Side-chain swaps in a minibinder against a bacterial universal stress protein

The target is a bacterial protein of the universal stress protein family, or possibly one domain of it. Its site combines an exposed strand edge, neighbouring helices and loops, and the start of the chain.

Target sequence: MFQRILLATDGSAHADRAAEAAIRLVKEVSHASVTLLHVRTSAPKRSELLKAGFDVKTILLEEAHKVITRTKQRFREEGIVYKLEVALGDPAAEIVKYAKEGQYELIIVGSRGLNRLKEVLLGSVSHQVAHEAACPVMIVK

Starting binder, 65 residues: SSKFSYPEFKNSGELVEFAITLGQDVFGGVRVSDVRIDKRKNRAFVDLEDEEGEVVFTLVLKLDN

Folding the sequences together gives this model.
């Protein structure tokens, strides 16, 4: 059913709950696989580029590993195999693009990253993904 | 290959039935509480609530024309 799941994460509490939903889906619904996607919004600084020999992907992967520490631990505890992918740019646009190009069957996102107002139920990323994705989206609160 | 493919939803009723099954079989203690249709984008939004009445998931599905 949902064999190709794309889990987008910024390491927020909402992203952690989205990861828990992904874990439950993989354990209950067919032999699904999960790809974690982390999108960095800021271009690497010149000093970062020089230090990394202009290897942008390594910069993005190093940041992603720090951001997803809790998710990695949870996936290991549950024995869930996953792939980590990284992108640089607008999170909503990259999530939608990645899901389409990779033919993912479900996108899982947190309802928002950081938000001080409980009355705002959707952040800008989840709202845009919900309205632009070509495949189903699960928004986890 | 799996017997099951992603369901094509011809109407909101089929989407709601899928969401109910998801809430019962995967998450437990979660029920459908609201369905909203965005006709401009041909999308349905299905809220699922926990036993305390808090929305914990929203499922967004593209409807077939």
């Amino acid at each position: 059913m949902f064999q190709r799941i794309l889990l987008a994460t910024d390491g927020s509490a909402h992203a952690d709950r989205a990861a828990e939903a992904a874990i439950r889906l993989v354990k209950e619904v067919s032999h699904a696989s999960v790809t974690l996607l982390h999108v960095r919004t800021s271009a690497p600084k010149r000093s970062e580029l020089l230090k990394a020999g202009f290897d942008v992907k390594t910069i993005l992967l190093e940041e992603a590993h720090k951001v997803i520490t809790r998710t990695k631990q949870r996936f290991r505890e549950e024995g869930i195999v996953y792939k980590l992918e990284v992108a640089l740019g607008d999170p909503a646009a990259e999530i939608v693009k990645y899901a389409k190009e990779g033919q993912y069957e479900l996108i899982i996102v947190g309802s928002r990253g950081l938000n001080r107002l409980k009355e705002v139920l959707l952040g800008s990323v989840s709202h845009q993904v919900a309205h632009e994705a070509a495949c189903p989206v699960m928004i986890v609160k | 290959s799996s017997k099951f493919s992603y369901p094509e939803f011809k109407n909101s009723g089929e989407l709601v039935e899928f969401a109910i099954t998801l809430g019962q079989d995967v998450f437990g203690g979660v029920r459908v509480s609201d369905v909203r249709i965005d006709k401009r984008k041909n999308r349905a939004f299905v809220d699922l609530e926990d036993e305390e009445g808090e929305v914990v998931f929203t499922l967004v599905l593209k409807l077939d024309n």

The binder's third strand pairs with target Val137 to Lys141, its first helix lies against target Ala21, Arg24, Leu25 and Glu28, and its second strand meets target Ala130 and His131. Every structure and every verdict on binding here comes from prediction, not measurement. Each mutant carries swaps made in the working design, the best binder so far.

1. Binder Tyr6 touches target Phe2 and Pro136; binder Val26 meets target Arg24, Leu25 and Glu28; and binder Arg43 hydrogen-bonds to the backbone of target Ala130, His131 and Ala133. Is Tyr6Phe + Val26Ile + Arg43Ile predicted to bind better, worse or the same?

Prediction: About the same, so the start stays. Phe6 adds target Leu106 and Ile26 keeps its neighbours. Ile43 loses the hydrogen bonds, while binder Lys62 gains one to target Ala133, so small gains and losses may cancel.

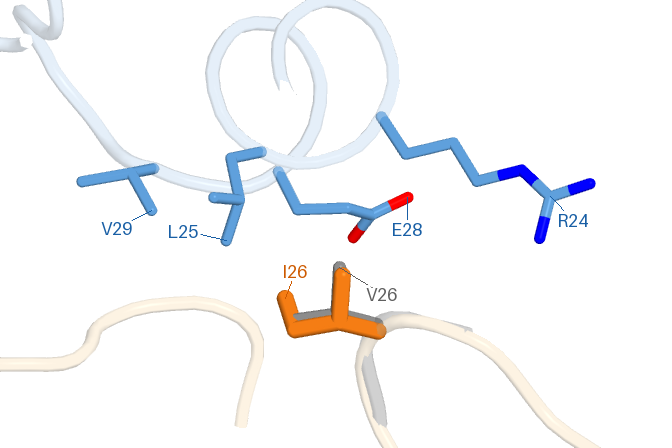
Val26Ile beside target Arg24, Leu25 and Glu28, with the old side chain gray, the new one orange and target residues blue. Throughout, dashed lines are the polar contacts of just the one model drawn; a bond that most other predictions lack is treated as absent in the text.

2. Binder Val16 and Glu54 make no steady target contact, while Phe57, on the pairing strand, touches target Ala21 and Val140. What does Val16Ile + Glu54Lys + Phe57Tyr do to predicted affinity?

Prediction: Leaves it about unchanged. Tyr57 keeps only target Val140, suggesting that the other contact is dispensable.

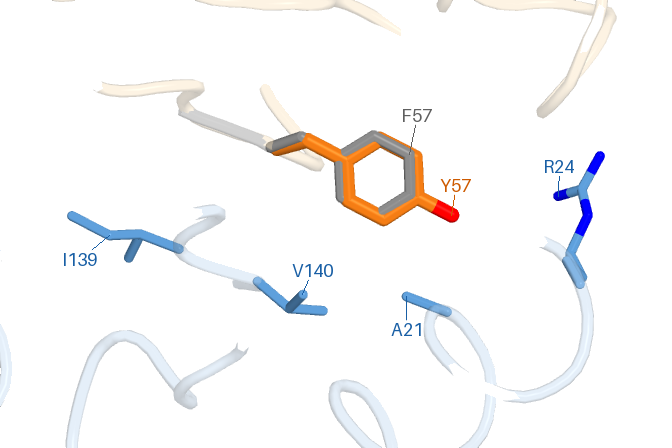
Phe57Tyr near target Ala21 and Val140.

3. Binder Arg43, on the second strand, rests against target His131 besides bonding to the backbone there. Would Arg43Ala be expected to give a better binder?

Prediction: No, an equivalent one. Alanine makes no steady contact. Arginine's hydrogen bonds may barely repay the cost of immobilizing a long side chain and stripping away its water.

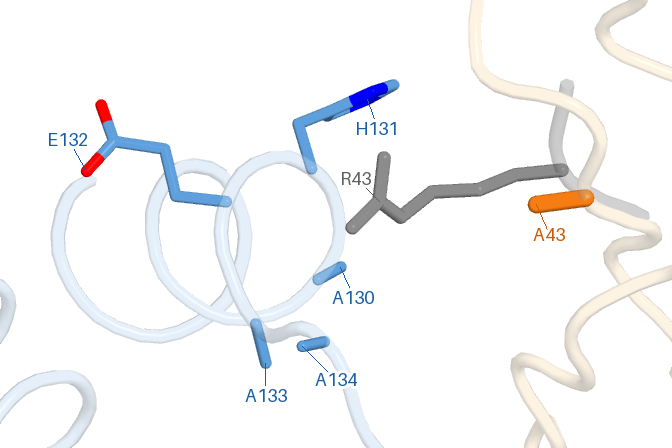
Arg43Ala beside target Ala130 to Ala134.

4. Binder Lys41 grazes target His131, Phe57 touches target Ala21 and Val140, and Leu59 meets target Met138. How does Lys41Gly + Phe57Leu + Leu59Phe rate for modelled binding?

Prediction: Neutral, most likely. Gly41 has no steady contact, Leu57 touches target Met138 and Val140, and Phe59 keeps target Met138. Both strand positions seem to accept hydrophobic side chains of different shapes.

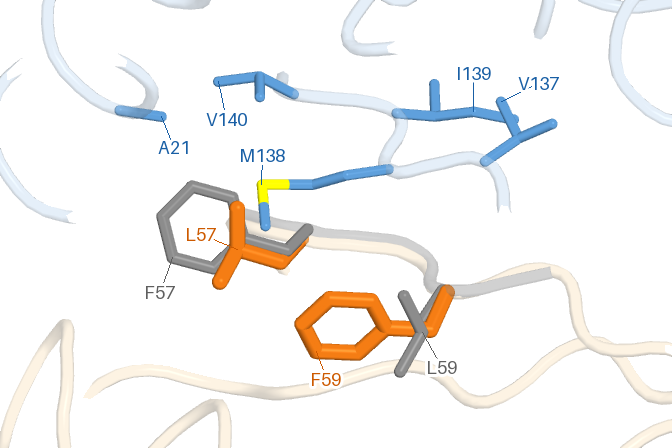
Phe57Leu + Leu59Phe near target Ala21, Met138 and Val140.

5. Binder Lys41 sits in a loop, scarcely reaching target His131. Is Lys41Thr computed to bind better, worse or the same?

Prediction: Better, and it becomes the working design. Thr41 settles against target His131, which also gains a hydrogen bond from binder Asp38. A shorter, uncharged side chain may fit more comfortably beside that ring, though neither contact is necessarily the cause.

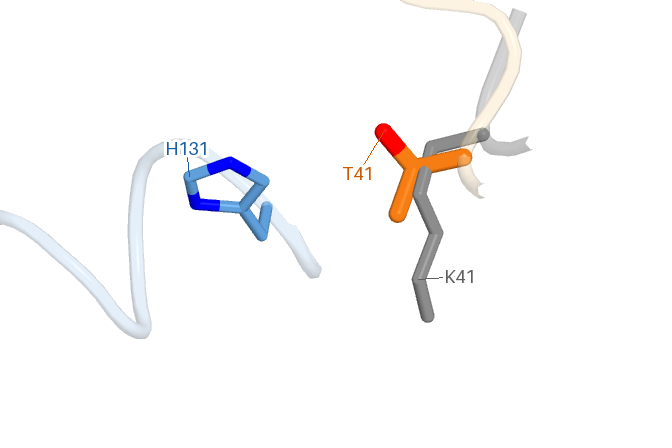
Lys41Thr beside target His131.

6. Binder loop residues Ser2, Lys3 and Tyr6 now brush target Ser30, Glu28 and Met1, respectively. What does Ser2Lys + Lys3Ile + Tyr6Met do to expected affinity?

Prediction: Leaves it much as it was. Lys2 grazes target Glu28, Ile3 meets target Val29, and Met6 meets target Phe2, while binder Asp38 loses its hydrogen bond. Greasy contacts from a possibly mobile tail may be worth little.

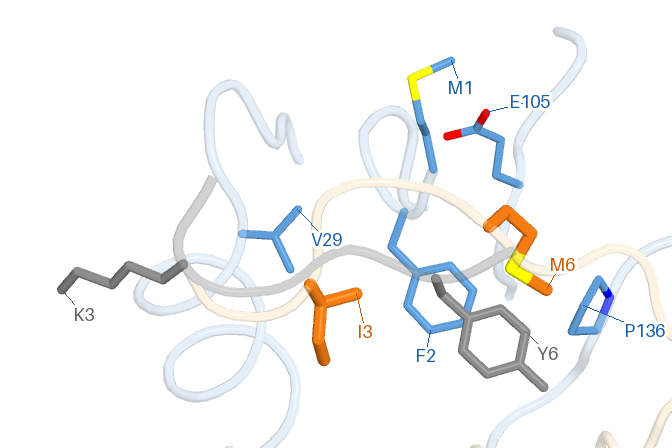
Lys3Ile + Tyr6Met near target Met1, Phe2 and Val29, with the old binder laid onto the new pose.

7. Binder Val60 touches target Ala130 and pairs its backbone with target Val137. Would Val60Thr be predicted to give a better binder?

Prediction: No, a worse one. Thr60 keeps the pairing and touches both residues, although binder Asp38 loses its hydrogen bond. Threonine has nearly valine's shape, so the likely cost is a hydroxyl in a nonpolar spot.

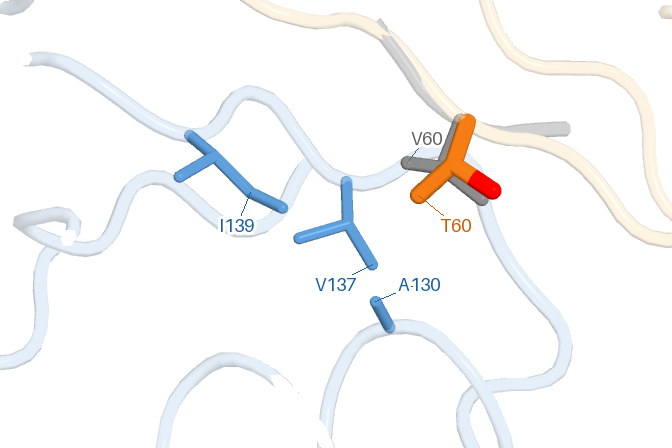
Val60Thr among target Ala130, Val137 and Ile139.

8. Binder Lys62, further along the pairing strand, has no steady target partner. How does Lys62Ile rate for computed binding?

Prediction: Probably neutral. Ile62 reaches target Ala134 and Cys135, but binder Thr41 loses target His131, perhaps offsetting the new packing.

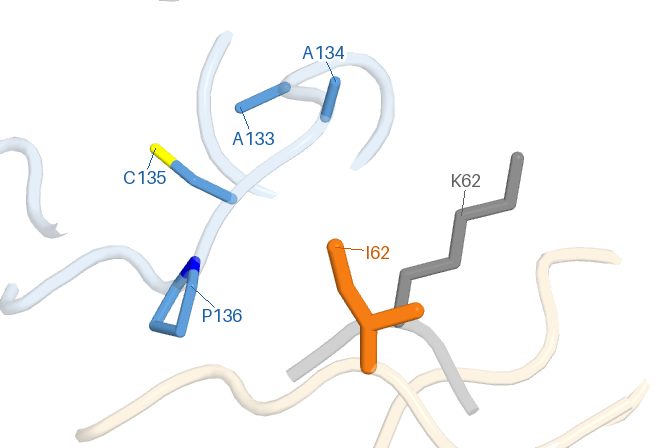
Lys62Ile beside target Ala133 to Pro136.

9. Binder Arg43 bonds to the backbone of target Ala130, His131 and Ala133, and now also touches target Glu132. Is Arg43Glu modelled to bind better, worse or the same?

Prediction: Worse. Glu43 hydrogen-bonds to target His131, but the backbone bonds go, and binder Asp38 and Thr41 both lose that histidine. Since alanine is tolerated in the starting design, the trouble is plausibly negative charge near backbone carbonyls and target Glu132.

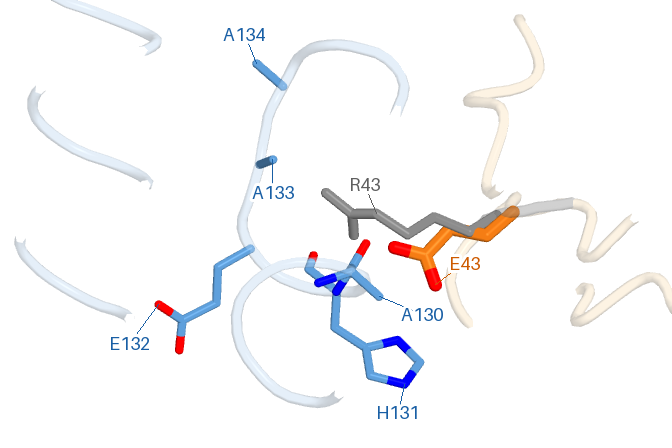
Arg43Glu near target His131, Glu132 and Ala133.

10. Binder Gly23, in the first helix, makes no steady target contact. What does Gly23Val do to predicted affinity?

Prediction: Raises it, and the swap joins Lys41Thr in the working design. Val23 reaches target Met138, as does binder Phe57. Binder Leu15 gains target Met1, and binder Leu22 replaces Phe18 against target Phe2. Valine probably fills a hydrophobic gap, and replacing glycine may also steady the helix.

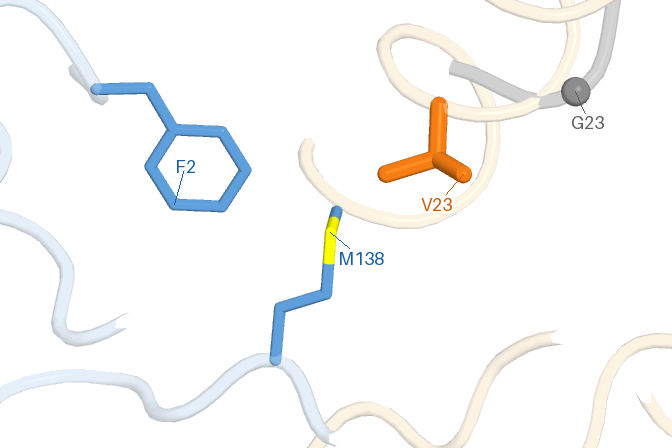
Gly23Val near target Phe2 and Met138, with the old binder laid onto the new pose.

11. Binder Tyr6 lies against target Met1, while binder Thr41 and Arg43 engage the region around target His131. Would Tyr6Leu + Thr41Lys + Arg43Lys be expected to give a better binder?

Prediction: No, a comparable one. Leu6 touches target Met1 and Gln3, Lys43 preserves the backbone hydrogen bonds, and Lys41 only skims target His131. The contacts do not settle why undoing Lys41Thr carries no clear cost in this combination.

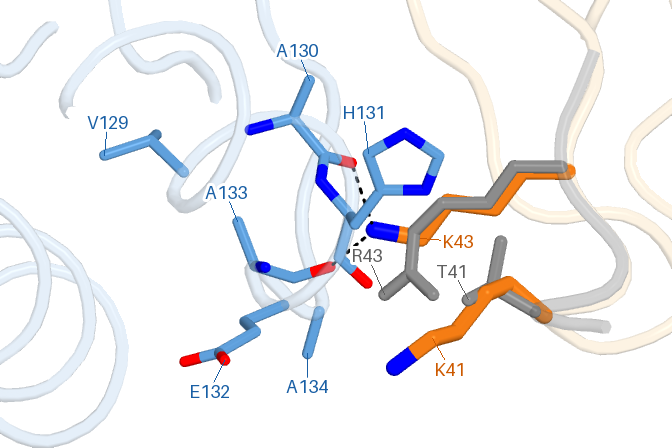
Thr41Lys + Arg43Lys beside target Val129 to Ala134.

12. Binder Tyr6, Leu22 and Leu61 rest on target Met1, Phe2 and Pro136, respectively. How does Tyr6Leu + Leu22Val + Leu61Trp rate for predicted binding?

Prediction: Harmful, most likely. All three keep their partners, so the contacts offer no explanation. Leu6 is tolerated in the previous mutant, which casts suspicion on the smaller helix residue Val22 or the bulkier strand residue Trp61, without isolating either.

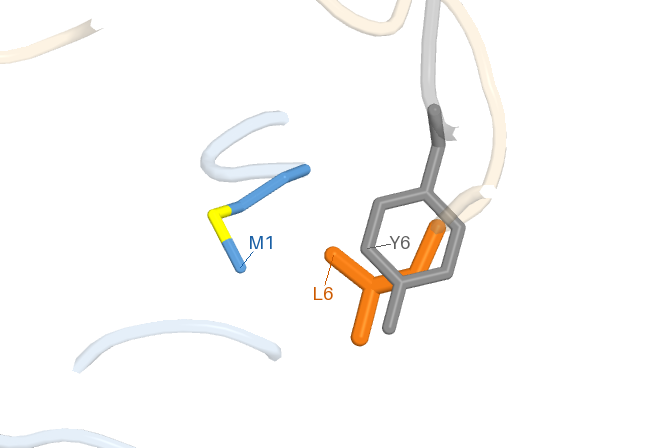
Tyr6Leu beside target Met1.

13. Binder Asp38, on the first strand, hydrogen-bonds to target His131. Is Asp38Asn predicted to bind better, worse or the same?

Prediction: About the same. Asn38 touches the histidine without the bond, suggesting that neither the bond nor the negative charge is essential.

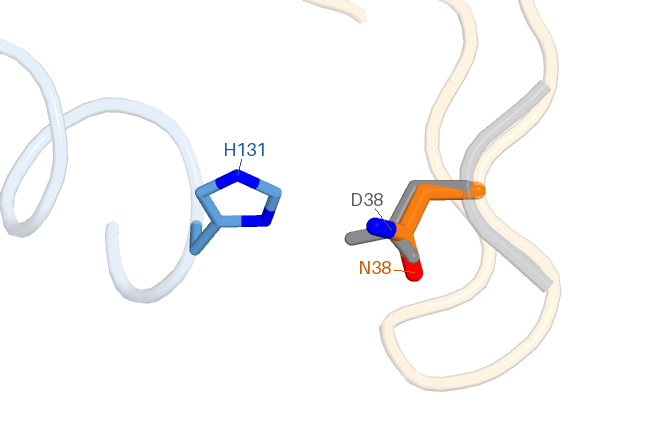
Asp38Asn beside target His131.

14. Binder Ser1 brushes target Lys27 and Glu28; binder Phe27 nestles among target Ala21, Arg24, Leu25 and Met138; and binder Val56 pairs with target Lys141. What does Ser1Gln + Phe27Met + Val56Arg do to computed affinity?

Prediction: Leaves it essentially unchanged. Gln1 grazes target Glu28, and Met27 keeps the same neighbours, so an aromatic ring seems optional. Arg56 preserves the pairing, which uses only backbone atoms.

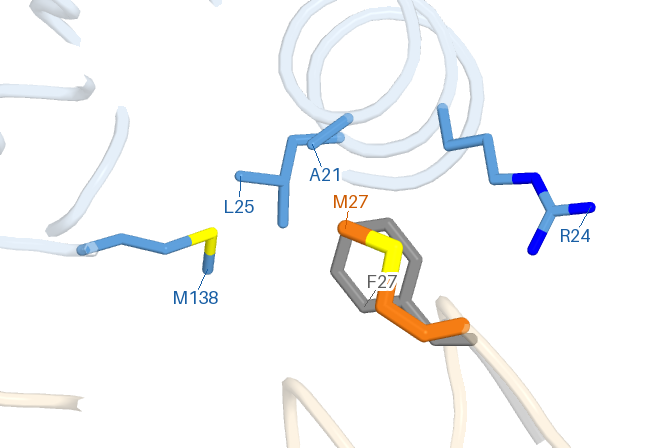
Phe27Met among target Ala21, Arg24, Leu25 and Met138.

15. Binder Val26, in the helix, sits against target Arg24, Leu25 and Glu28, with a backbone hydrogen bond to that arginine. Would Val26Phe be expected to give a better binder?

Prediction: No, a poorer one. Phe26 gains target Met1 and Val29 but loses target Arg24, bond included. The ring is probably too large for a place that accommodates valine or isoleucine.

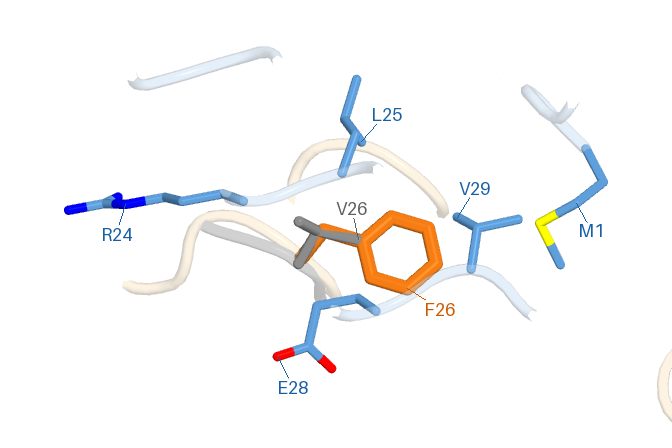
Val26Phe among target Met1, Arg24, Leu25, Glu28 and Val29.

16. Binder Val55, just before the pairing strand, leans on target Lys141. How does Val55Phe rate for modelled binding?

Prediction: Probably harmful. Phe55 keeps that contact, but binder Val23 and Leu59 both lose target Met138. Extra bulk at the edge may lever the binder away from the hydrophobic centre.

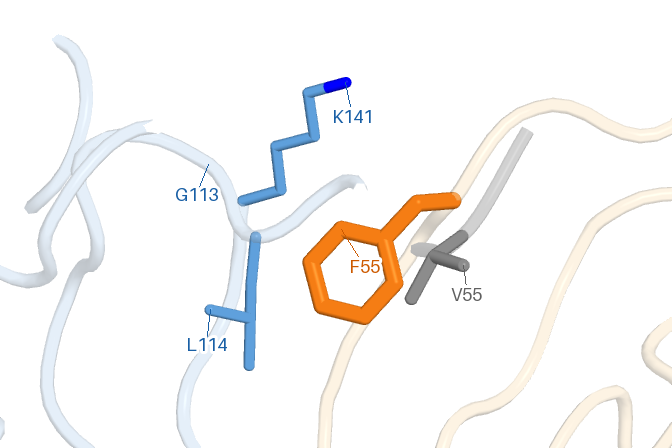
Val55Phe near target Gly113, Leu114 and Lys141.

17. Binder Ser2 hydrogen-bonds to target Ser30, binder Lys3 forms a salt bridge with target Glu28, and binder Val60 meets target Ala130 and Val137. Is Ser2Thr + Lys3Arg + Val60Arg predicted to bind better, worse or the same?

Prediction: Far worse. Thr2 and Arg3 make only glancing contacts. Arg60 bonds to the backbone of target Ala130, Ala133 and Cys135, but binder Thr41 and Arg43 lose contacts nearby. Given Val60Thr, a large charged group at position 60 is the leading suspect, though the tail swaps may contribute.

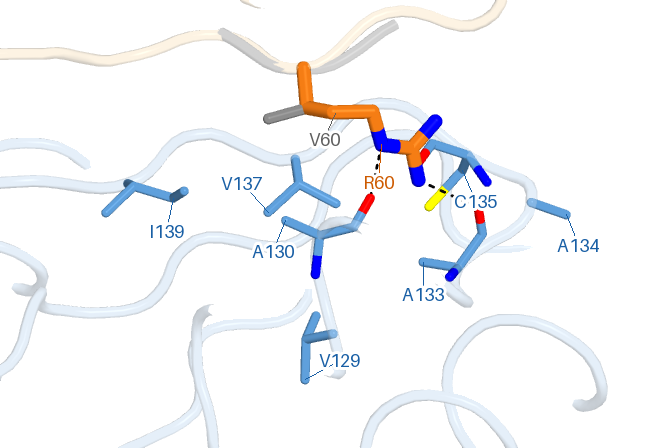
Val60Arg among target Ala130, Ala133, Cys135 and Val137.

18. Binder Ser2 bonds to target Ser30, while target Met1 is grazed by binder loop residue Phe9 and touched by helix residue Phe18. What does Ser2Lys + Phe9Pro + Phe18Thr do to expected affinity?

Prediction: Raises it, and all three swaps are kept. Lys2 brushes target Glu28, while Pro9 and Thr18 meet target Met1 much as before. Binder Phe4 gains backbone hydrogen bonds with target Glu28 and Ser30, and binder Ala19 reaches target Phe2, although binder Phe27 loses target Met138. The tail may be better seated, but no single swap can take the credit.

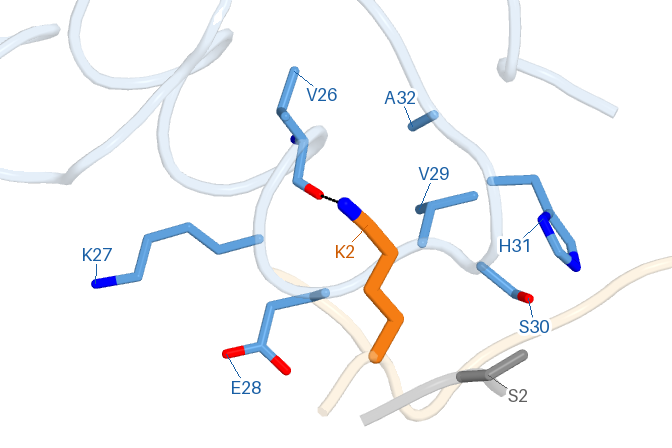
Ser2Lys near target Lys27, Glu28 and Ser30.

The best design overall carries Ser2Lys + Phe9Pro + Phe18Thr + Gly23Val + Lys41Thr. It is predicted to bind far better than the start, with a confidently modelled interface.

Final binder: SKKFSYPEPKNSGELVETAITLVQDVFGGVRVSDVRIDKRTNRAFVDLEDEEGEVVFTLVLKLDN

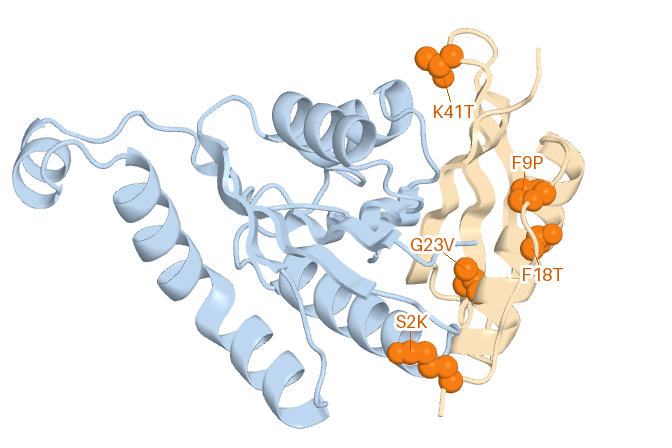
The final complex, with the target pale blue, the binder pale orange and side chains that differ from the start as orange spheres.

For this target, the predictions favor a binder strand whose positions 56, 58 and 60 pair with target Lys141, Ile139 and Val137, with hydrophobic side chains at 57 and 59 and a small nonpolar one at 60. On the binder's helix, they favor valine at 23, a compact branched residue at 26, and phenylalanine or methionine at 27. Near target His131, threonine suits binder position 41, while 43 tolerates positive or nonpolar side chains. Lys2, Pro9 and Thr18 are favored as a set, alongside backbone bonding by the binder's tail.

The predictions disfavor polarity or charge at binder position 60, negative charge at 43, bulky rings at 26 or 55 and, less certainly, shrinking 22 while enlarging 61.